Shaping a minibinder against a DUF4160 protein

The target is a bacterial DUF4160 domain-containing protein, possibly just one domain of it. Its site is mostly helical, with a nonpolar patch set among charged side chains and bordered by loops and a strand.

Target sequence: MPTISMFYGIIIRMYCAPKEHAPSHFHAYYGDYKAVIDINNCELIEGELPKKQLRLVMAWAELHKEELAANWRLAMESELPFKIEPLK

Starting binder, 93 residues: GLSFEEAMQLYIQAVLEAGDDVGPNVQDIYYLAAAGARPTERIIRKMERYLERLRETGEYEKYRREAEELERALAEAKARRERLEREARRRRR

All structures and binding changes here are computed predictions, not experimental observations.

The binder's first helix lies against target L56, A59 and L63. Its next loop and second helix meet target K52 and R55, while its third helix faces target N41, E43, E62 and K65. Each step makes substitutions in the parent, meaning the best design so far.

1. Q: How should the V15E variant rank against the parent in predicted binding? A: Far below it. Binder V15, in the first helix, rests against target R55 and L56, and with glutamate the binder has no reliable placement. Despite the positive charge nearby, burying a carboxylate beside leucine is probably too costly.

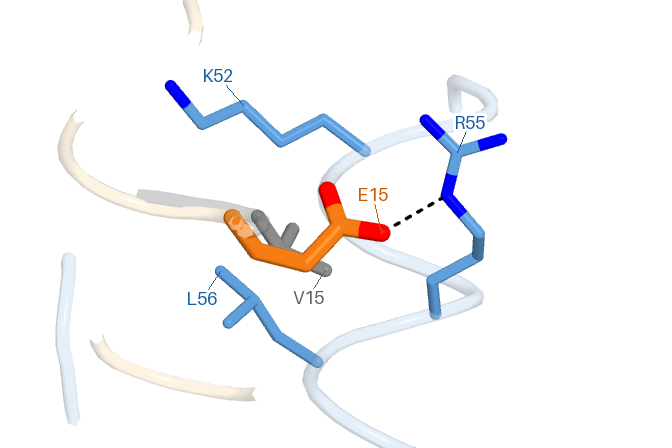
V15E near target K52, R55 and L56, with the old side chain gray, the new one orange and target residues blue. Only one of the repeated predictions is pictured each time, with dashes for its possible hydrogen bonds; some don't hold up in repeat predictions, and the text doesn't count them.

2. Q: Is binding lost with R42Y and I43T? A: Yes, predicted binding declines. In the third helix, binder R42 forms a salt bridge with target E62, though it sits near the like-charged K65. Tyrosine only touches target N41, and binder Q27 loses its hydrogen bond to target R55. Neither residue at position 43 steadily contacts the target. The missing bridge is a plausible cause, but the substitutions are not separated.

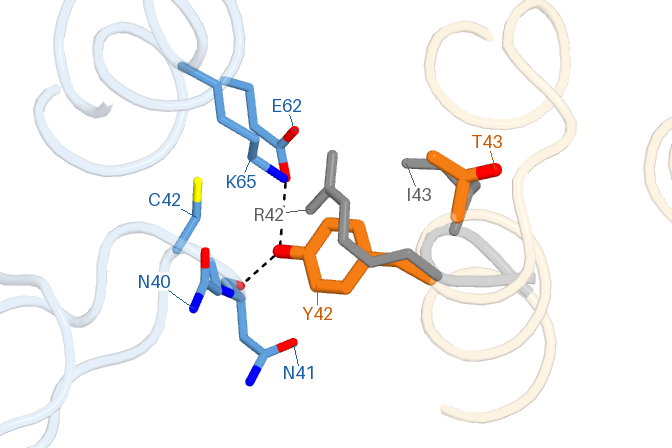
R42Y and I43T, with target N41, E62 and K65.

3. Q: Where does the R42M variant land relative to the parent? A: Below it, by prediction. Methionine leans on target N41 but cannot pair with E62. Relieving the repulsion from target K65 apparently does not repay the loss of that salt bridge.

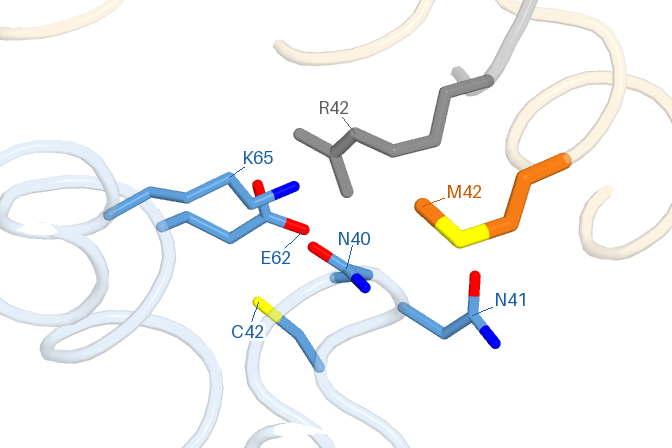
R42M beside target N41, E62 and K65.

4. Q: Does V15F sacrifice binding strength? A: Yes, predicted strength falls sharply. Valine's fit against target R55 and L56 gives way to an uncertain binding arrangement. Phenylalanine is nonpolar too, so this suggests that size matters here as well as polarity.

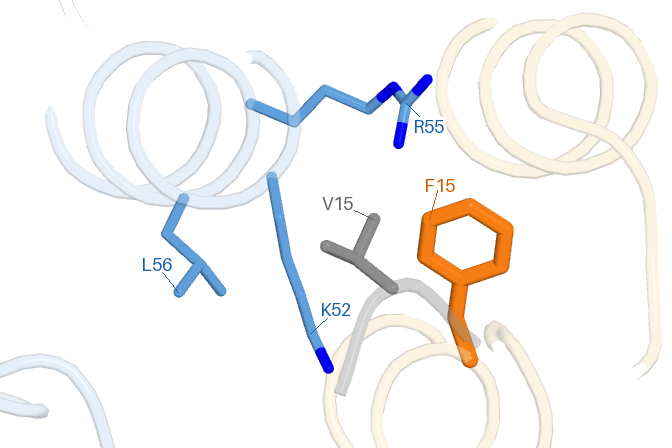
V15F beside target K52, R55 and L56.

5. Q: How should the variant with M8L and L16Y rank? A: Far below the parent in modelled binding. In the first helix, binder M8 touches target A59, E62 and L63, while L16 touches target Y8 and L56 and hydrogen-bonds through its backbone to K52. The variant cannot be placed with confidence. Branching at position 8 or bulk at 16 could spoil the fit.

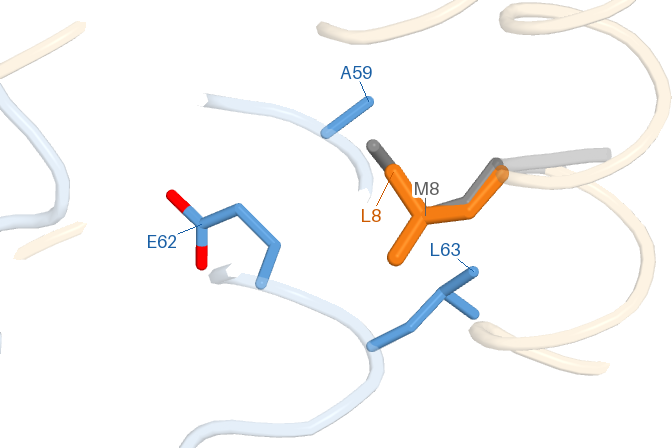
M8L with target A59, E62 and L63.

6. Q: Is binding lost with V22E and R42Y? A: Yes, computed binding declines. Binder loop residue 22 trades packing against target K52 and R55 for a backbone hydrogen bond to K51. Binder Y42 touches target N40 and hydrogen-bonds to E62, K65 and the N41 backbone. Target R55 gains a bond to the backbone of binder G23 and loses the one to Q27. These new contacts seemingly do not replace the original packing and salt bridge.

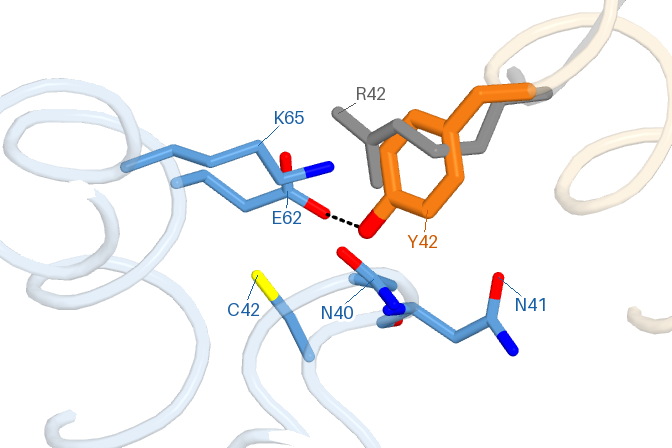
R42Y among target N40, N41, E62 and K65.

7. Q: Where does the F4Y variant land relative to the parent? A: Far below it in the prediction. Binder F4, early in the first helix, lies against target E62, whereas tyrosine hydrogen-bonds to it. That change alone does not explain so large a drop. Perhaps the hydroxyl costs more to pull out of water than its bond returns.

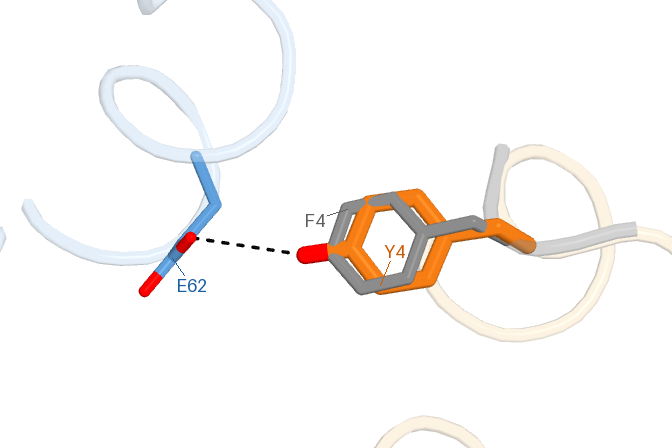
F4Y next to target E62.

8. Q: Do L16F and K46N sacrifice binding strength? A: Yes, a large loss is predicted. Binder L16 nestles against target Y8 and L56, and K46, in the third helix, bonds to the target's N41 backbone and pairs with E62. No dependable complex emerges for the variant. The ring may crowd its neighbours, or the short, neutral asparagine may fail to replace lysine.

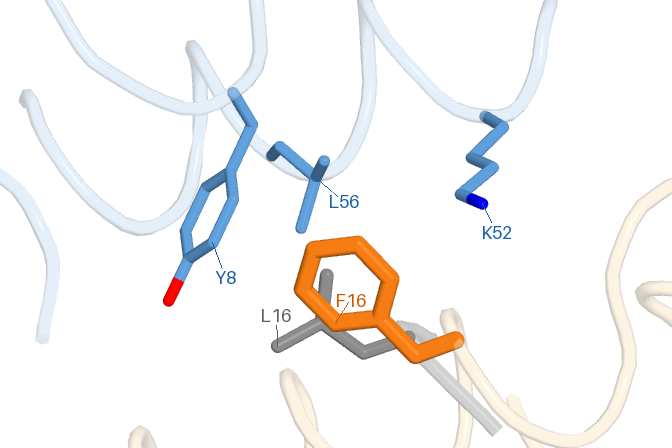
L16F with target Y8, K52 and L56.

9. Q: How should the variant with Q27D and A33L rank? A: Far below the parent in predicted binding. Both positions lie in the second helix, where binder Q27 touches and hydrogen-bonds to target R55 and A33 has no steady target contact. The variant's placement is uncertain. Aspartate may be too short to lie along the arginine, or leucine may disturb the binder's own fold.

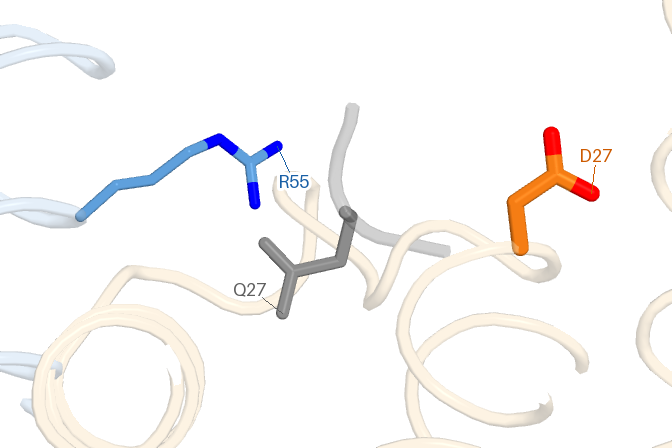
Q27D near target R55, with the variant overlaid on the parent's pose.

10. Q: Is binding lost with V22E alone? A: Yes, it is expected to decline. Valine's packing against target K52 and R55 is replaced by a glancing contact with K51. Binder N25 now meets target R55, but Q27 loses both its packing and its bond there. A compact nonpolar residue seems to seat this loop better.

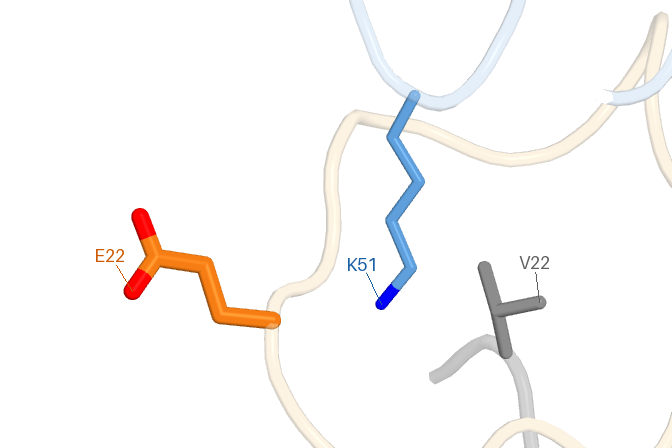
V22E near target K51, with the parent overlaid on the new pose.

11. Q: Where does the Y11D variant land relative to the parent? A: Far below it, as modelled. Binder Y11, in the first helix, covers target R55 and A59, and with aspartate no convincing complex forms. A short, charged side chain probably cannot supply the ring's packing surface.

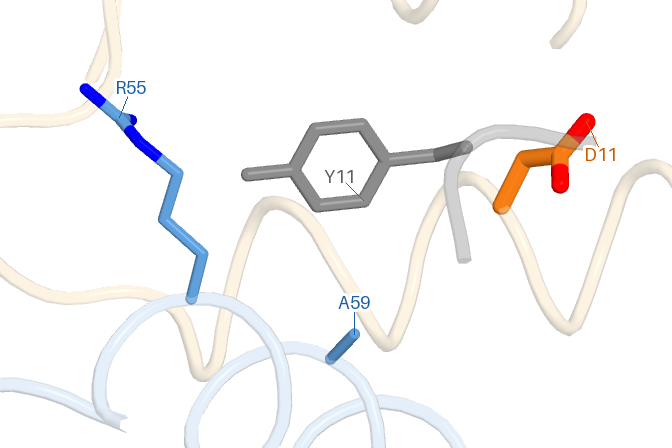
Y11D near target R55 and A59, with the variant overlaid on the parent's pose.

12. Q: Does K46Y sacrifice binding strength? A: Yes, computed strength drops steeply. Lysine offers a hydrogen bond to the target's N41 backbone and a salt bridge to E62, while the tyrosine variant has no trustworthy placement. This isolated substitution suggests a need for a flexible, positive side chain.

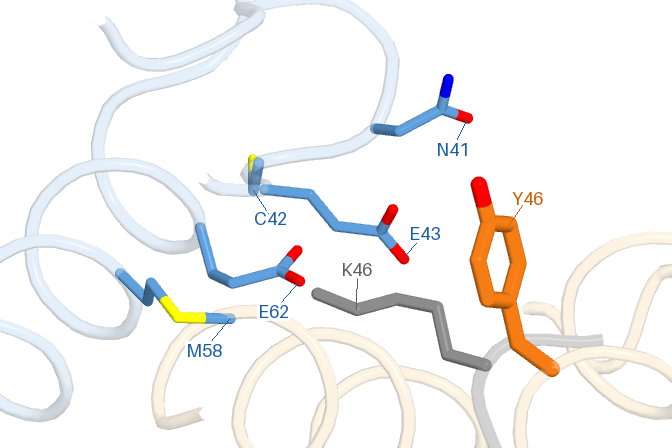
K46Y near target N41, E43 and E62, with the variant overlaid on the parent's pose.

13. Q: How should the variant with Y11Q and R42Q rank? A: Far below the parent in expected binding. The glutamines remove both the ring that covers target R55 and A59 and the charge that pairs with E62. Where the binder sits becomes unclear, and either loss could contribute.

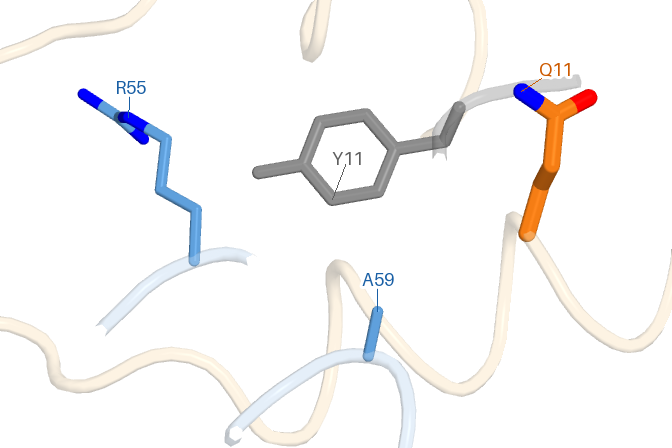
Y11Q near target R55 and A59, with the variant overlaid on the parent's pose.

14. Q: Is binding lost with R38H? A: Yes, predicted binding declines. Binder R38, in the loop before the third helix, only grazes target E62, and histidine makes no lasting contact. The contacts explain little, although weaker long-range attraction to the glutamate is possible.

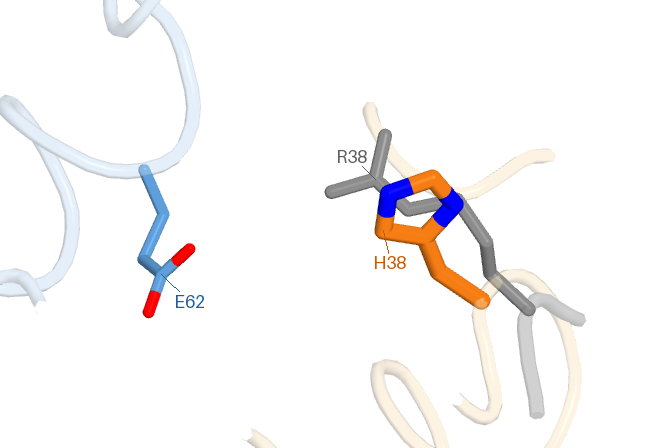
R38H with target E62.

15. Q: Where does the Q27Y variant land relative to the parent? A: Above it in predicted binding. Tyrosine gives up glutamine's hydrogen bond to target R55 but still lies against that residue, and binder R42 gains a bond to the target's N40 backbone. An aromatic face suits arginine's flat, charged group, so packing may matter more here than the hydrogen bond. Q27Y is carried forward in the new parent.

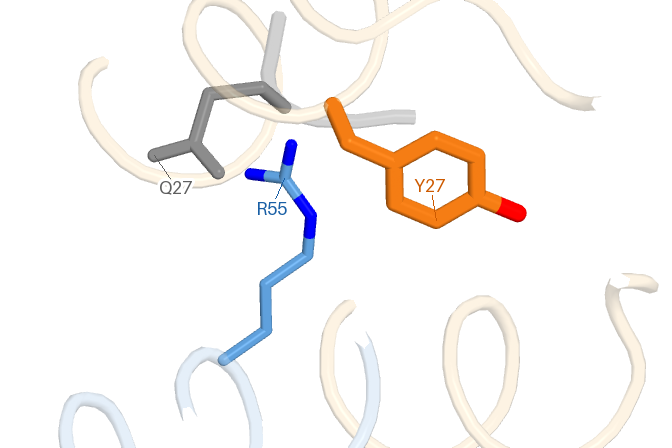
Q27Y beside target R55.

16. Q: Does Y11E sacrifice binding strength? A: Yes, modelled strength falls far below the new parent's. Binder Y11 rests on target A59, whereas glutamate merely brushes R55 and A59. Binder F4 also loses contact with target L63, and L16 loses its backbone bond to K52. The ring probably helps seat the whole first helix.

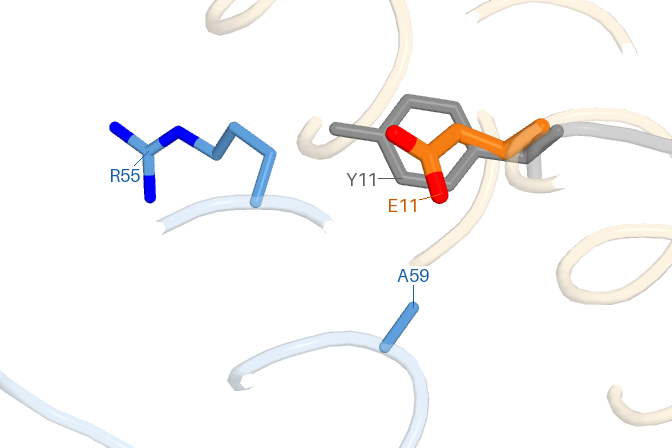
Y11E with target R55 and A59.

17. Q: How should the variant with T40E and R92A rank? A: Above the parent in predicted binding. Binder loop residue T40 has no steady target contact, but E40 forms a salt bridge with target K65. Binder V22 also gains packing against target K52 and R55 and a backbone bond to R55. Position 92, in the fourth helix, makes no lasting contact either way. The bridge is an appealing explanation, but neither substitution is tested alone. Both join Q27Y in the parent.

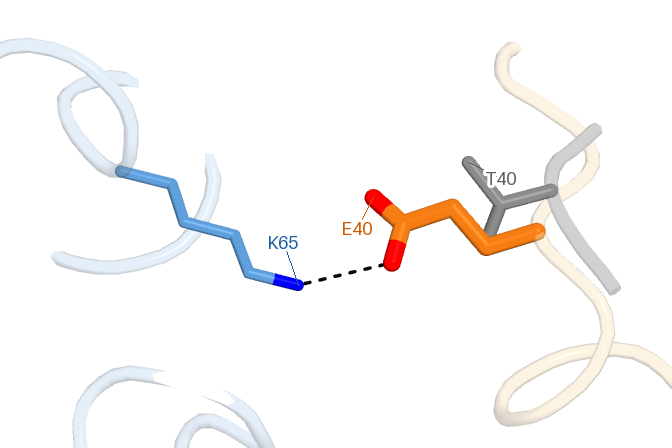
T40E beside target K65.

18. Q: Is binding lost with R42Y and A88R? A: Yes, computed binding declines. Binder R42 bonds to the target's N40 and N41 backbones and pairs with E62. Tyrosine still touches N41 but hydrogen-bonds only to E62. Position 88, in the fourth helix, has no steady target contact before or after. Binder A18 gains a backbone bond to target K52, while V22 releases target R55 and K46 loses a salt bridge to target E43. Losing arginine's network probably matters, though A88R may contribute.

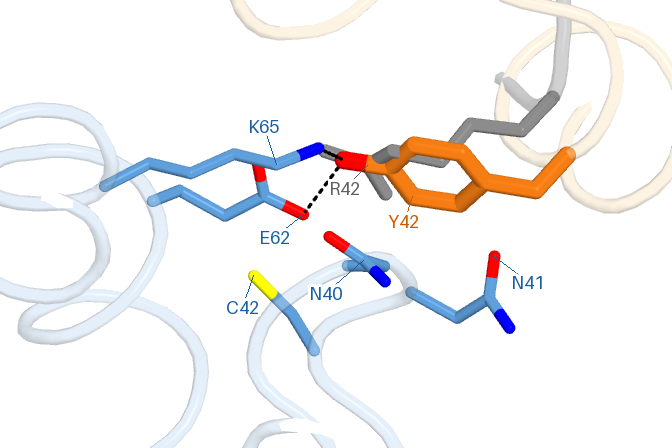
R42Y with target N40, N41 and E62.

19. Q: Where does the variant with V22D and R42Y land? A: Below the parent, by prediction. Aspartate only skims target K51 and R55, giving up valine's hold on K52 and R55. Tyrosine bonds to target E62 and the N41 backbone but lacks arginine's salt bridge and N40 bond. New bonds from the binder's A18 backbone to target K52, and from binder K46 to the target's C42 backbone, apparently do not compensate.

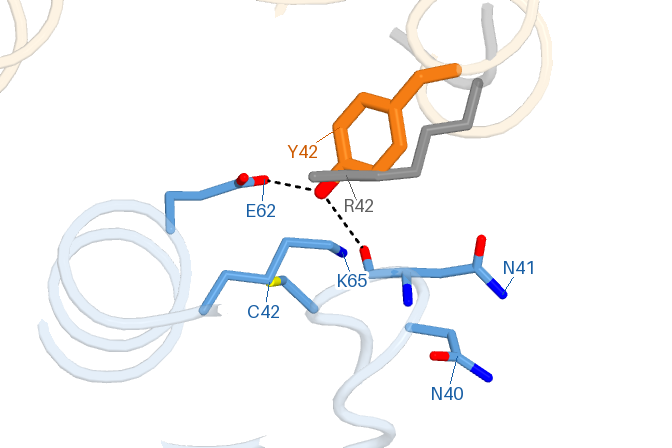
R42Y near target N40, N41, C42 and E62.

The best design carries Q27Y, T40E and R92A. It is predicted to bind far better than the starting binder, with a confidently modelled interface.

Final sequence: GLSFEEAMQLYIQAVLEAGDDVGPNVYDIYYLAAAGARPEERIIRKMERYLERLRETGEYEKYRREAEELERALAEAKARRERLEREARRRAR

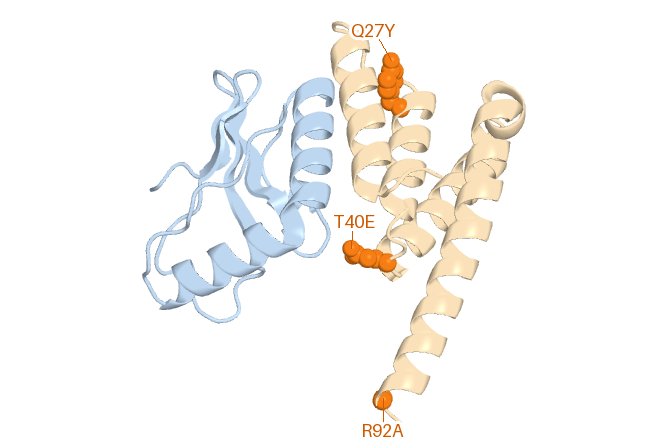
The final complex, with the target pale blue, the binder pale orange and the side chains changed by Q27Y, T40E and R92A as orange spheres.

The predictions favor a closely fitted, nonpolar first helix. Binder F4, M8, Y11, I12, V15 and L16 cover the patch around target L56, A59 and L63, reaching out to Y8 and L87. Keep phenylalanine at 4, an aromatic ring at 11 and a small nonpolar residue at 15. The case for M8 and L16 is less direct, since they change only alongside other positions.

Around target R55, the predictions favor valine at binder position 22 and tyrosine at 27, with the untested D28 supplying a salt bridge. At the other edge they favor complementary charges: binder R42 with target E62, K46 with E43 and, more tentatively, E40 with K65. Both positive side chains also bond to the target's loop backbone, and binder Y31, likewise untested, meets target M58 and E62.

Avoid acids at binder positions 11, 15 and 22, however inviting the nearby positive charges look. Avoid also a bulky ring at 15, an added hydroxyl at 4, histidine at 38 and neutral replacements at 42 or 46. In these predictions, extra hydrogen bonds are a poor exchange for snug packing or a well-placed salt bridge.